Side-chain edits in a minibinder against a Rhodopirellula maiorica protein

The target was a TIGR03067 domain-containing protein from Rhodopirellula maiorica, possibly a single domain of it. Its site consisted of strands bearing aromatic and aliphatic side chains and an arginine, bordered by loops rich in acidic residues and proline.

Target sequence: MSDVATGTEAVPTAAILGSWKATDTEDGTVWLFTENGKVKATPEPGLTGTFTHPQNDVLVIAWDDPEAGTITFDVRITENEMERRVISIDLGDGPLPADGPVTIMNRTGE

Starting binder sequence: MTLEEAKKLAKEIKEKYWKDMSKEEKKYVKNAIKKEAFKYLIKAGVSEDQIAIEILELIDILEN

Predicted complex (target, then binder):
């Protein structure tokens, strides 16, 4: 059953929870989203932040260090696949439009 | 500009100019370096968490 229910107000963040691994990069990056609104990116040294999912197709990540900025993504999430693309970045001067490539991530089971 | 060029520029700014800059000037320079690094790295296909790590390294050069 998809997260897009029959017109009810589903909790959209449930679909993103868990671990995701990028498929179209060689670095093997894994992003872990947990119920407390935290995101952790690995491997070493690792980076942590908070996330919000204000709309089904929008993801916002604010890294814990404010110098790293806040990134807004366009996302499309199915059971085991997430497409993400940066649409803006705020590096300290407010949001700036960005047009990054689409990245495909697959759920890793964790 | 490549990431290595950005690091070299950050080191030069730190050595020659940083201590004499106002808080507003320092903020402007940090944001400019971050924007240039982001533009390069996103086009290079670097994952956004790794981009953040690289940006933090550049800022660390300026501030420490």
């Amino acid at each position: 059953m998809s997260d897009v229910a029959t017109g009810t107000e589903a909790v959209p963040t449930a679909a993103i929870l868990g671990s995701w691994k990028a498929t179209d990069t060689e670095d093997g990056t894994v992003w872990l989203f947990t119920e407390n609104g935290k995101v952790k990116a690995t491997p070493e040294p690792g980076l942590t932040g908070t996330f919000t999912h204000p709309q089904n197709d929008v993801l916002v990540i604010a890294w814990d260090d404010p110098e790293a900025g806040t990134i807004t993504f366009d996302v499309r999430i199915t059971e085991n696949e997430m497409e993400r693309r940066v649409i803006s970045i705020d590096l300290g001067d407010g949001p700036l439009p960005a047009d990054g490539p689409v990245t495909i991530m697959n759920r890793t089971g964790e | 500009m490549t990431l290595e060029e950005a690091k070299k520029l950050a080191k030069e700014i730190k050595e020659k100019y940083w201590k004499d800059m106002s808080k507003e000037e320092k903020k402007y320079v940090k944001n400019a370096i971050k924007k240039e690094a982001f533009k390069y790295l996103i086009k290079a296909g670097v994952s956004e968490d790794q981009i953040a790590i690289e940006i933090l390294e550049l800022i660390d050069i300026l501030e420490n």

The 64-residue binder met the target mainly through helices 2 and 3, and served as the first working design. All structures and binding outcomes were computed, not measured.

The first design made the binder edits Phe38Leu/Ala52Val/Ile55Tyr. Phe38 in helix 2 had rested on target Ile89, while in helix 3 Ala52 lay against target Trp63 and Ile55 grazed target Glu67 and Leu91. Predicted binding was greatly reduced, and no reliable complex emerged. Removing one ring while enlarging two other side chains may have spoiled the fit, but no single edit could be blamed.

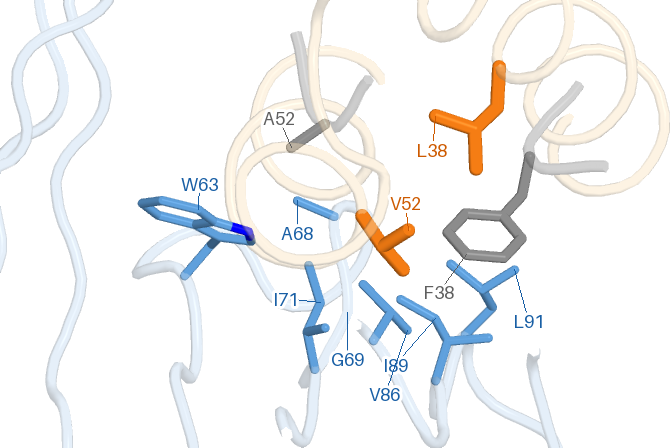
Phe38Leu and Ala52Val overlaid on the earlier pose near target Trp63 and Ile89, with old side chains gray, new ones orange and target residues blue. Throughout, dashed lines are the polar contacts of just the one model drawn; only those that persist from model to model count as bonds in the text.

Next came Phe38Thr/Ser47Thr/Glu48Met. Besides the Phe38 contact with target Ile89, this affected a hydrogen bond from loop residue Ser47 to target Arg84. Glu48, in helix 3, had formed a salt bridge with that arginine and lain against target Trp31, Ile71, Phe73 and Val86. The design was far inferior by the score and could not be placed with confidence. Loss of the ring or of the Arg84 pairings could have contributed.

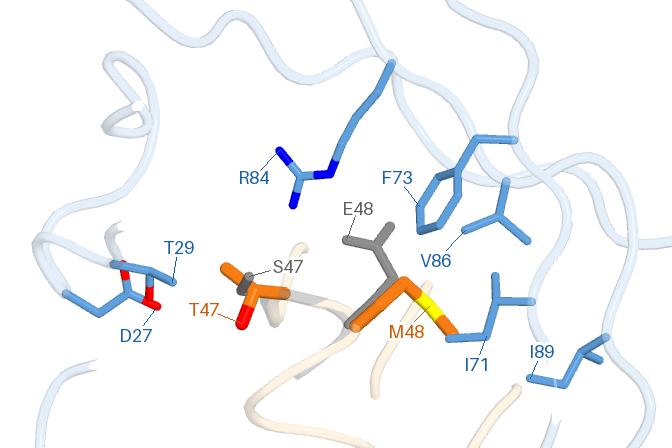
Glu48Met and Ser47Thr overlaid on the earlier pose near target Ile71, Phe73 and Arg84.

Lys39Phe changed a helix 2 residue that had made no lasting contact with the target. The edit was expected to enhance affinity and entered the working design. The new ring lay against target Leu96 and Ala98, and binder Phe38 gained a contact with target Leu91. A rigid, nonpolar side chain probably covered this hydrophobic loop surface better than a mobile lysine.

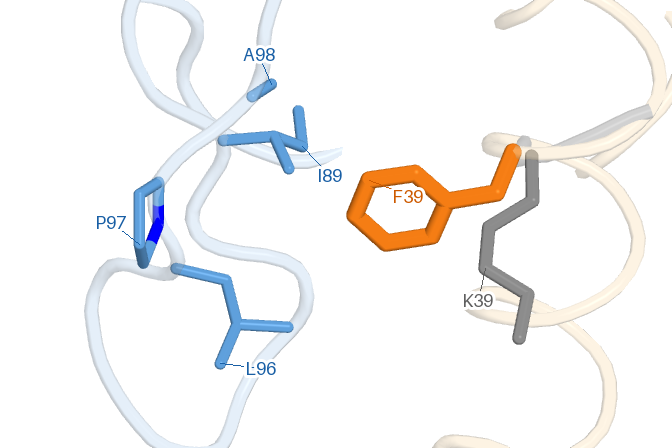
Lys39Phe beside target Ile89, Leu96, Pro97 and Ala98.

Phe38Tyr/Asp49Leu/Ile53Lys was then tried. Phe38 had touched target Ile89 and Leu91. In helix 3, Asp49 had hydrogen-bonded to target Trp31 and contacted target Ala41 and Trp63, and Ile53 had leaned on target Pro45. Together the edits were expected to hurt badly, and the binding mode became uncertain. They put polar groups at two nonpolar contacts and removed a hydrogen bond acceptor, any of which might have been costly.

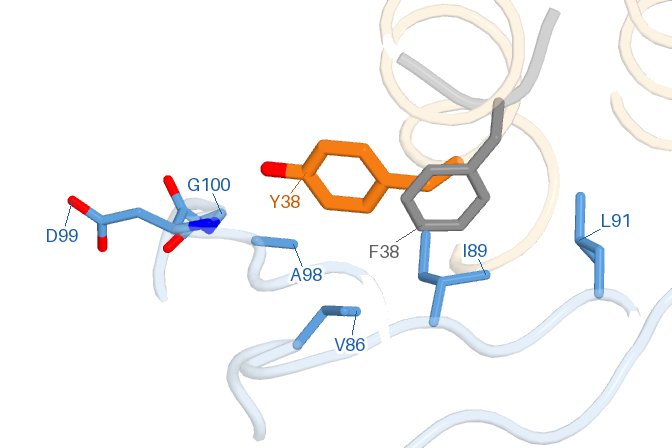
Phe38Tyr near target Val86, Ile89 and Leu91.

Asp49Ala, on its own, removed the binder carboxylate that had accepted the hydrogen bond from target Trp31. Predicted binding was sharply reduced, with no dependable pose. Alanine cannot pair with the indole NH of tryptophan, so this polar contact may have helped fix helix 3 in place.

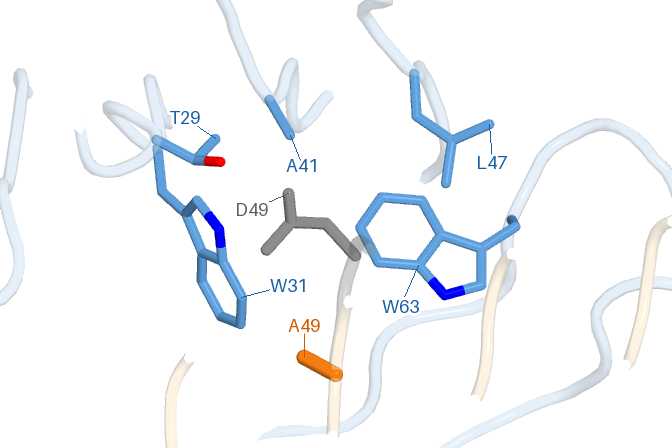
Asp49Ala overlaid on the earlier pose near target Thr29, Trp31 and Trp63.

Glu48Tyr replaced the binder acid that had paired with target Arg84 while lying among target Trp31, Ile71, Phe73 and Val86. This design was superior by the score, and the tyrosine was carried forward. It kept those nonpolar neighbors and added a hydrogen bond to target Trp63, suggesting that the pocket suited a ring with a polar tip better than a charge. Binder Asp49 took over the salt bridge to target Arg84, although it now sat near the like charge of target Asp24. Binder Ser47 switched its hydrogen bond from that arginine to target Asp24.

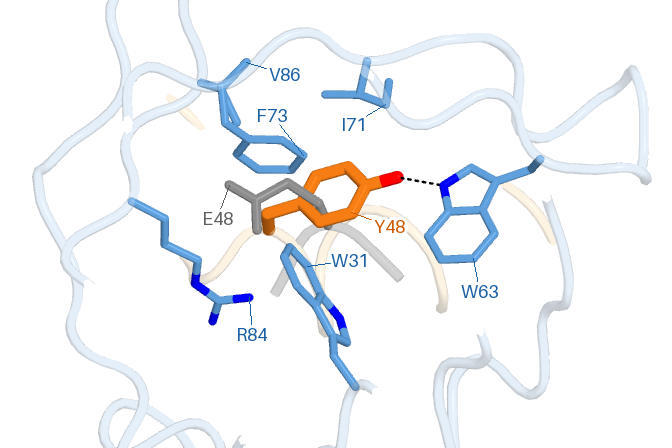
Glu48Tyr among target Trp31, Trp63, Ile71, Phe73, Arg84 and Val86.

Asp49Ala was tried again in this new setting, where the aspartate touched target Thr29, bonded to target Trp31 and Arg84, and lay close to target Asp24. The edit was expected to reduce affinity greatly. Alanine kept only a nonpolar contact with target Trp31, and binder Ser47 lost its hydrogen bond. Any relief from repulsion, and some added packing along helix 3, apparently did not repay the lost polar bonds.

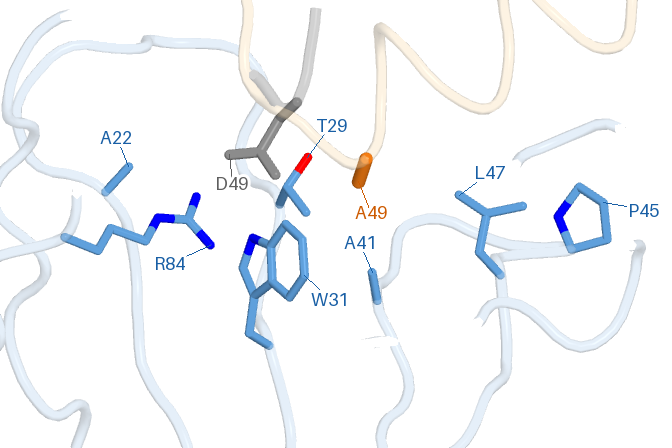
Asp49Ala near target Thr29, Trp31 and Arg84.

Glu15Lys reversed a charge in binder helix 1, at a position with no persistent target contact. By the score, the design was far inferior. The lysine did not engage the target either, yet contacts shifted elsewhere, and the hydrogen bonds from binder Ser47 to target Asp24 and binder Tyr48 to target Trp63 disappeared. Nothing at the edited position explained this.

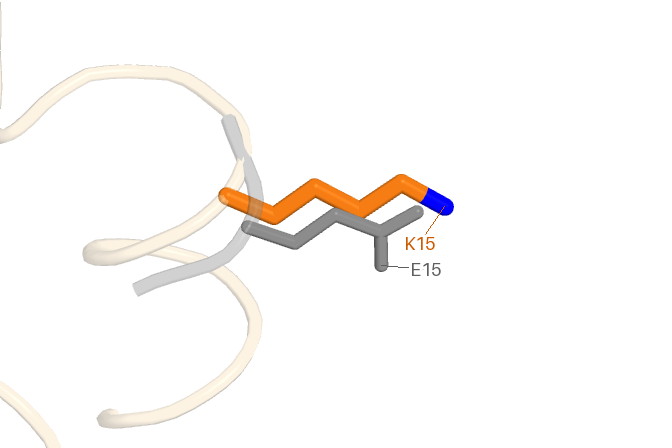
Glu15Lys, with no target residue near enough to be shown.

Leu56Pro altered a helix 3 residue that had nestled against target Leu47, Glu67 and Ala68. Predicted binding fell steeply. Proline reached only target Ala68. It offers less reach than leucine and lacks the backbone NH needed within a helix, so both packing and helix geometry probably suffered.

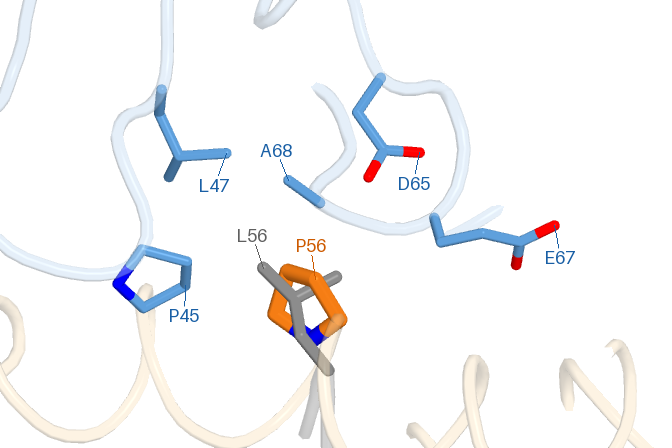
Leu56Pro near target Leu47, Glu67 and Ala68.

The next design combined Lys7Arg/Lys23Glu/Ile42Leu. Neither lysine, in helices 1 and 2 respectively, had held a target contact, whereas Ile42 in helix 2 had touched target Val86, Gly100 and Pro101. Predicted binding was improved, and all three edits joined the working design. Leu42 kept the contacts with target Gly100 and Pro101 but left Val86, binder Ser47 settled against target Asp24, and Arg7 and Glu23 made no steady target contact. These small changes did not clearly account for the gain, and the edits could not be credited separately.

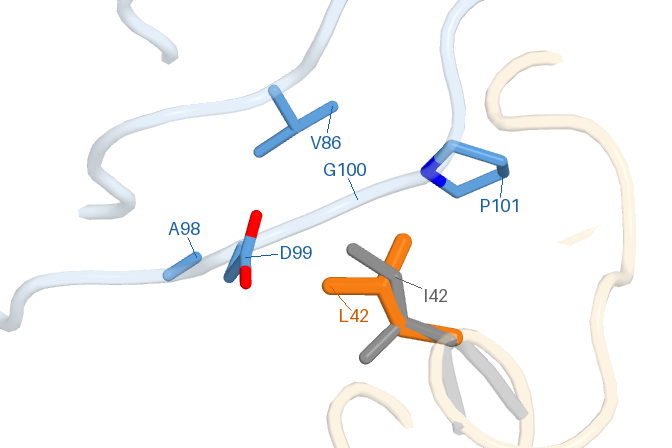
Ile42Leu near target Val86, Gly100 and Pro101.

Lys35Ser/Leu42Pro/Ile53Leu followed. Lys35 in helix 2 had formed a salt bridge with target Asp93 and touched target Leu96. Leu42 had met target Gly100 and Pro101, and Ile53 target Glu44 and Pro45. The combination was expected to hurt severely and gave no trustworthy complex. A proline in helix 2 and the missing salt bridge were both plausible causes, though neither was isolated.

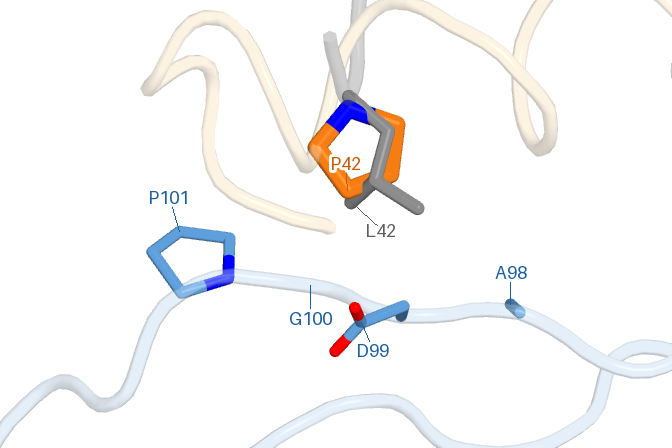
Leu42Pro overlaid on the earlier pose near target Gly100 and Pro101.

Phe38Gln singled out the binder ring that by now contacted target Ile71, Ile89 and Leu91. Expected affinity dropped greatly, and the binder had no well-defined placement. A polar amide was probably a poor match for these aliphatic side chains. The earlier designs with leucine, threonine or tyrosine here were consistent with a preference for phenylalanine, but each had carried other edits.

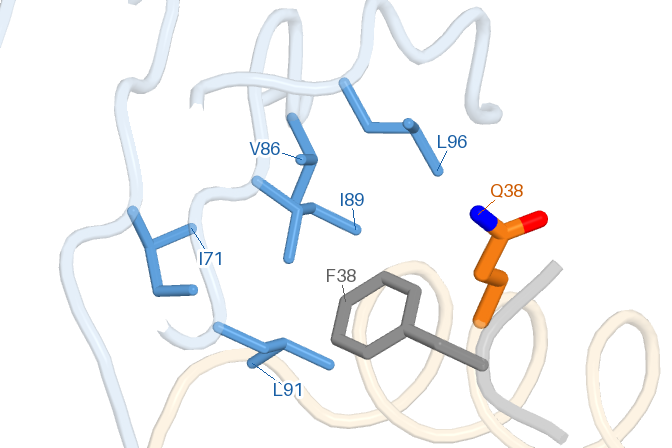
Phe38Gln near target Ile71, Ile89 and Leu91.

Asp49Glu lengthened by one methylene the binder acid that bonded to target Trp31 and Arg84. The result was far inferior by the score. Glutamate kept the same partners, so its own contacts did not explain the loss. However, binder Ser47 lost its hydrogen bond to target Asp24 and binder Ala52 its contact with target Pro45, suggesting that the extra length displaced the start of helix 3.

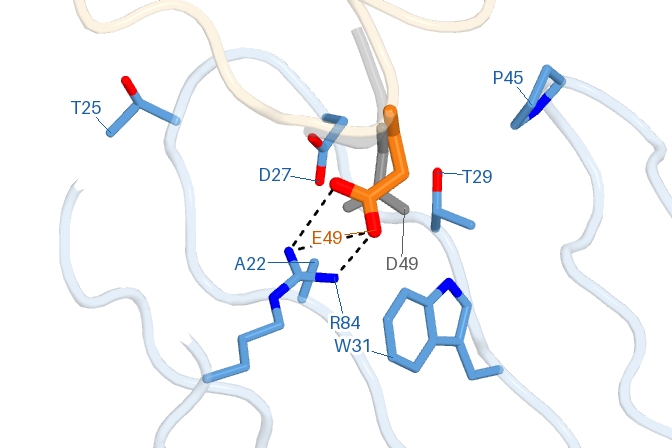
Asp49Glu near target Thr29, Trp31 and Arg84.

In Lys30Arg/Ser47Tyr/Asp49Ala, the helix 2 lysine had formed a salt bridge with target Glu67, Ser47 had hydrogen-bonded to target Asp24, and Asp49 had linked target Trp31 and Arg84. Predicted binding was much reduced, and no credible pose was found. Asp49Ala had already been very unfavorable alone and might have sufficed, so little could be inferred about the arginine.

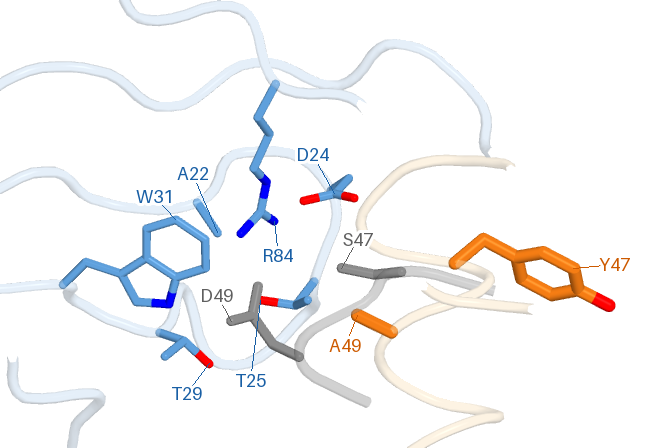
Asp49Ala and Ser47Tyr overlaid on the earlier pose near target Asp24, Trp31 and Arg84.

Lys34Phe replaced a helix 2 side chain that had hydrogen-bonded to the backbones of target Glu67 and Leu91, formed a salt bridge with the former and lain along the latter. It was expected to reduce affinity by a wide margin. The ring merely touched target Glu67, and binder Asn31 lost contact with target Gly92 and Asp93. The lysine amine had probably tied two target loops to the binder, which a nonpolar ring could not do.

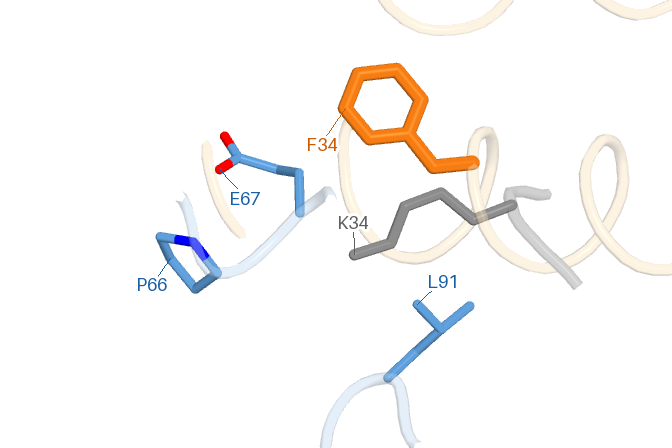
Lys34Phe near target Pro66, Glu67 and Leu91.

Phe39Tyr added a hydroxyl to the binder ring lying on target Ile89, Leu96 and Ala98. Predicted binding was essentially unchanged, and the working design kept phenylalanine. Tyrosine retained target Ile89 and Ala98 and gained a hydrogen bond to the backbone of target Pro97, but lost target Leu96. The new bond may have roughly offset the lost packing.

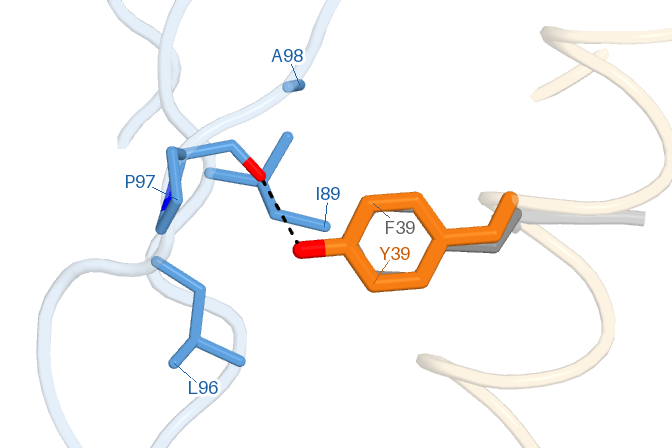
Phe39Tyr beside target Ile89, Leu96, Pro97 and Ala98.

Ser47Tyr was next tested alone, at the binder loop position that had rested against target Asp24 and hydrogen-bonded to it. The edit was expected to hurt greatly, leaving the complex unresolved. Tyrosine also has a hydroxyl, but carries it much farther from the backbone, and the ring probably did not fit so close to the target.

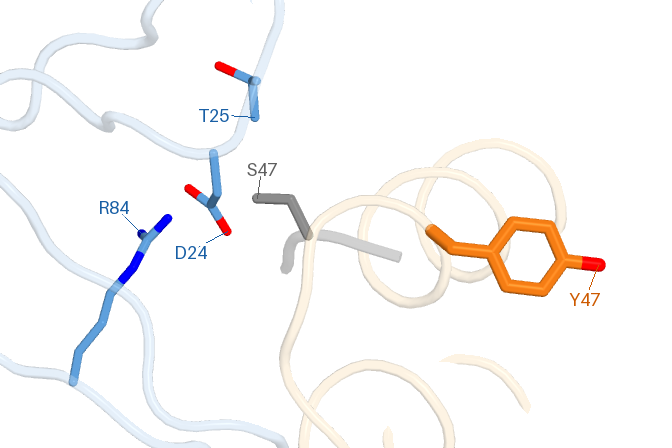
Ser47Tyr overlaid on the earlier pose near target Asp24, Thr25 and Arg84.

Ala52Gly removed the helix 3 methyl group that had touched target Pro45. This design proved far inferior by the score. Glycine only brushed target Leu47 and Ala68. In helix 2, binder Lys34 lost its hydrogen bond to the backbone of target Glu67, and binder Phe39 its contact with target Leu96. A small gap and a more flexible helix may have unsettled the wider interface.

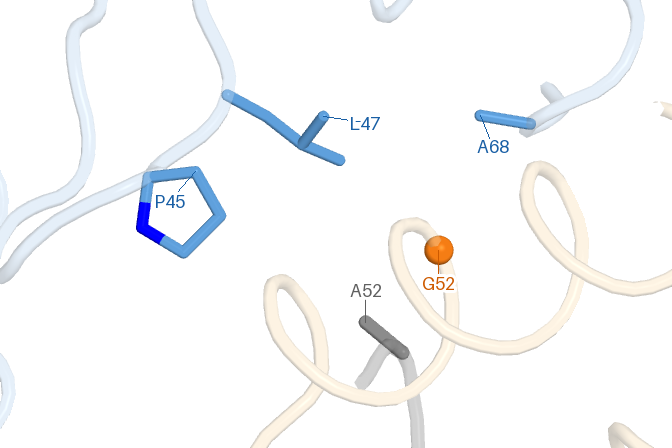
Ala52Gly near target Pro45, Leu47 and Ala68.

The best design overall carried Lys7Arg/Lys23Glu/Lys39Phe/Ile42Leu/Glu48Tyr. It was far superior to the starting binder by the score, and its interface was predicted with confidence.

Final binder sequence: MTLEEARKLAKEIKEKYWKDMSEEEKKYVKNAIKKEAFFYLLKAGVSYDQIAIEILELIDILEN

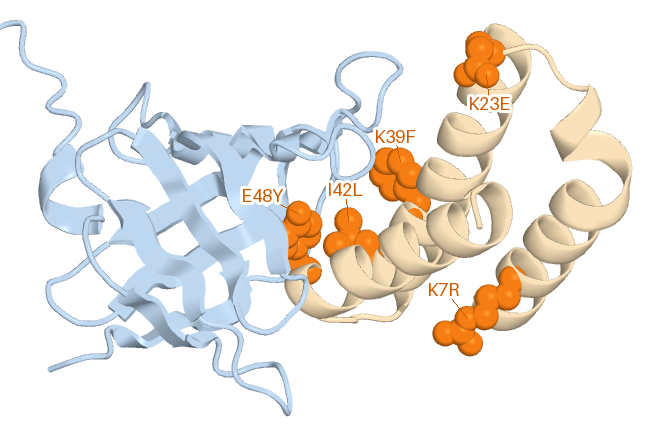
The whole final complex, with the target pale blue, the binder pale orange and side chains that differ from the start as orange spheres.

For this target, the predictions favored aromatic side chains on the nonpolar parts of the site. These were tyrosine at binder position 48, in the pocket around target Trp31, Trp63, Ile71 and Phe73, phenylalanine at 38 against target Ile89 and Leu91, and phenylalanine or tyrosine at 39 by target Ala98. Binder Ala52 and Leu56 supplied close packing along helix 3. Binder Leu42 and Ile53 also covered target loops, but were never varied alone.

The favored polar contacts depended on reach as well as chemistry. They were a short acid, aspartate, at binder position 49 for target Trp31 and Arg84, a small serine at 47 for target Asp24, and lysine at 34 between target Glu67 and Leu91. Binder Lys30 and Lys35 paired with acidic target loops, though their separate contributions were untested.

The predictions argued against glutamine at binder position 38, rings at 34 or 47, shortening or lengthening Asp49, and glycine or proline at the helical contacts. The result for Glu15Lys also cautioned against assuming that a position away from the interface was free to change.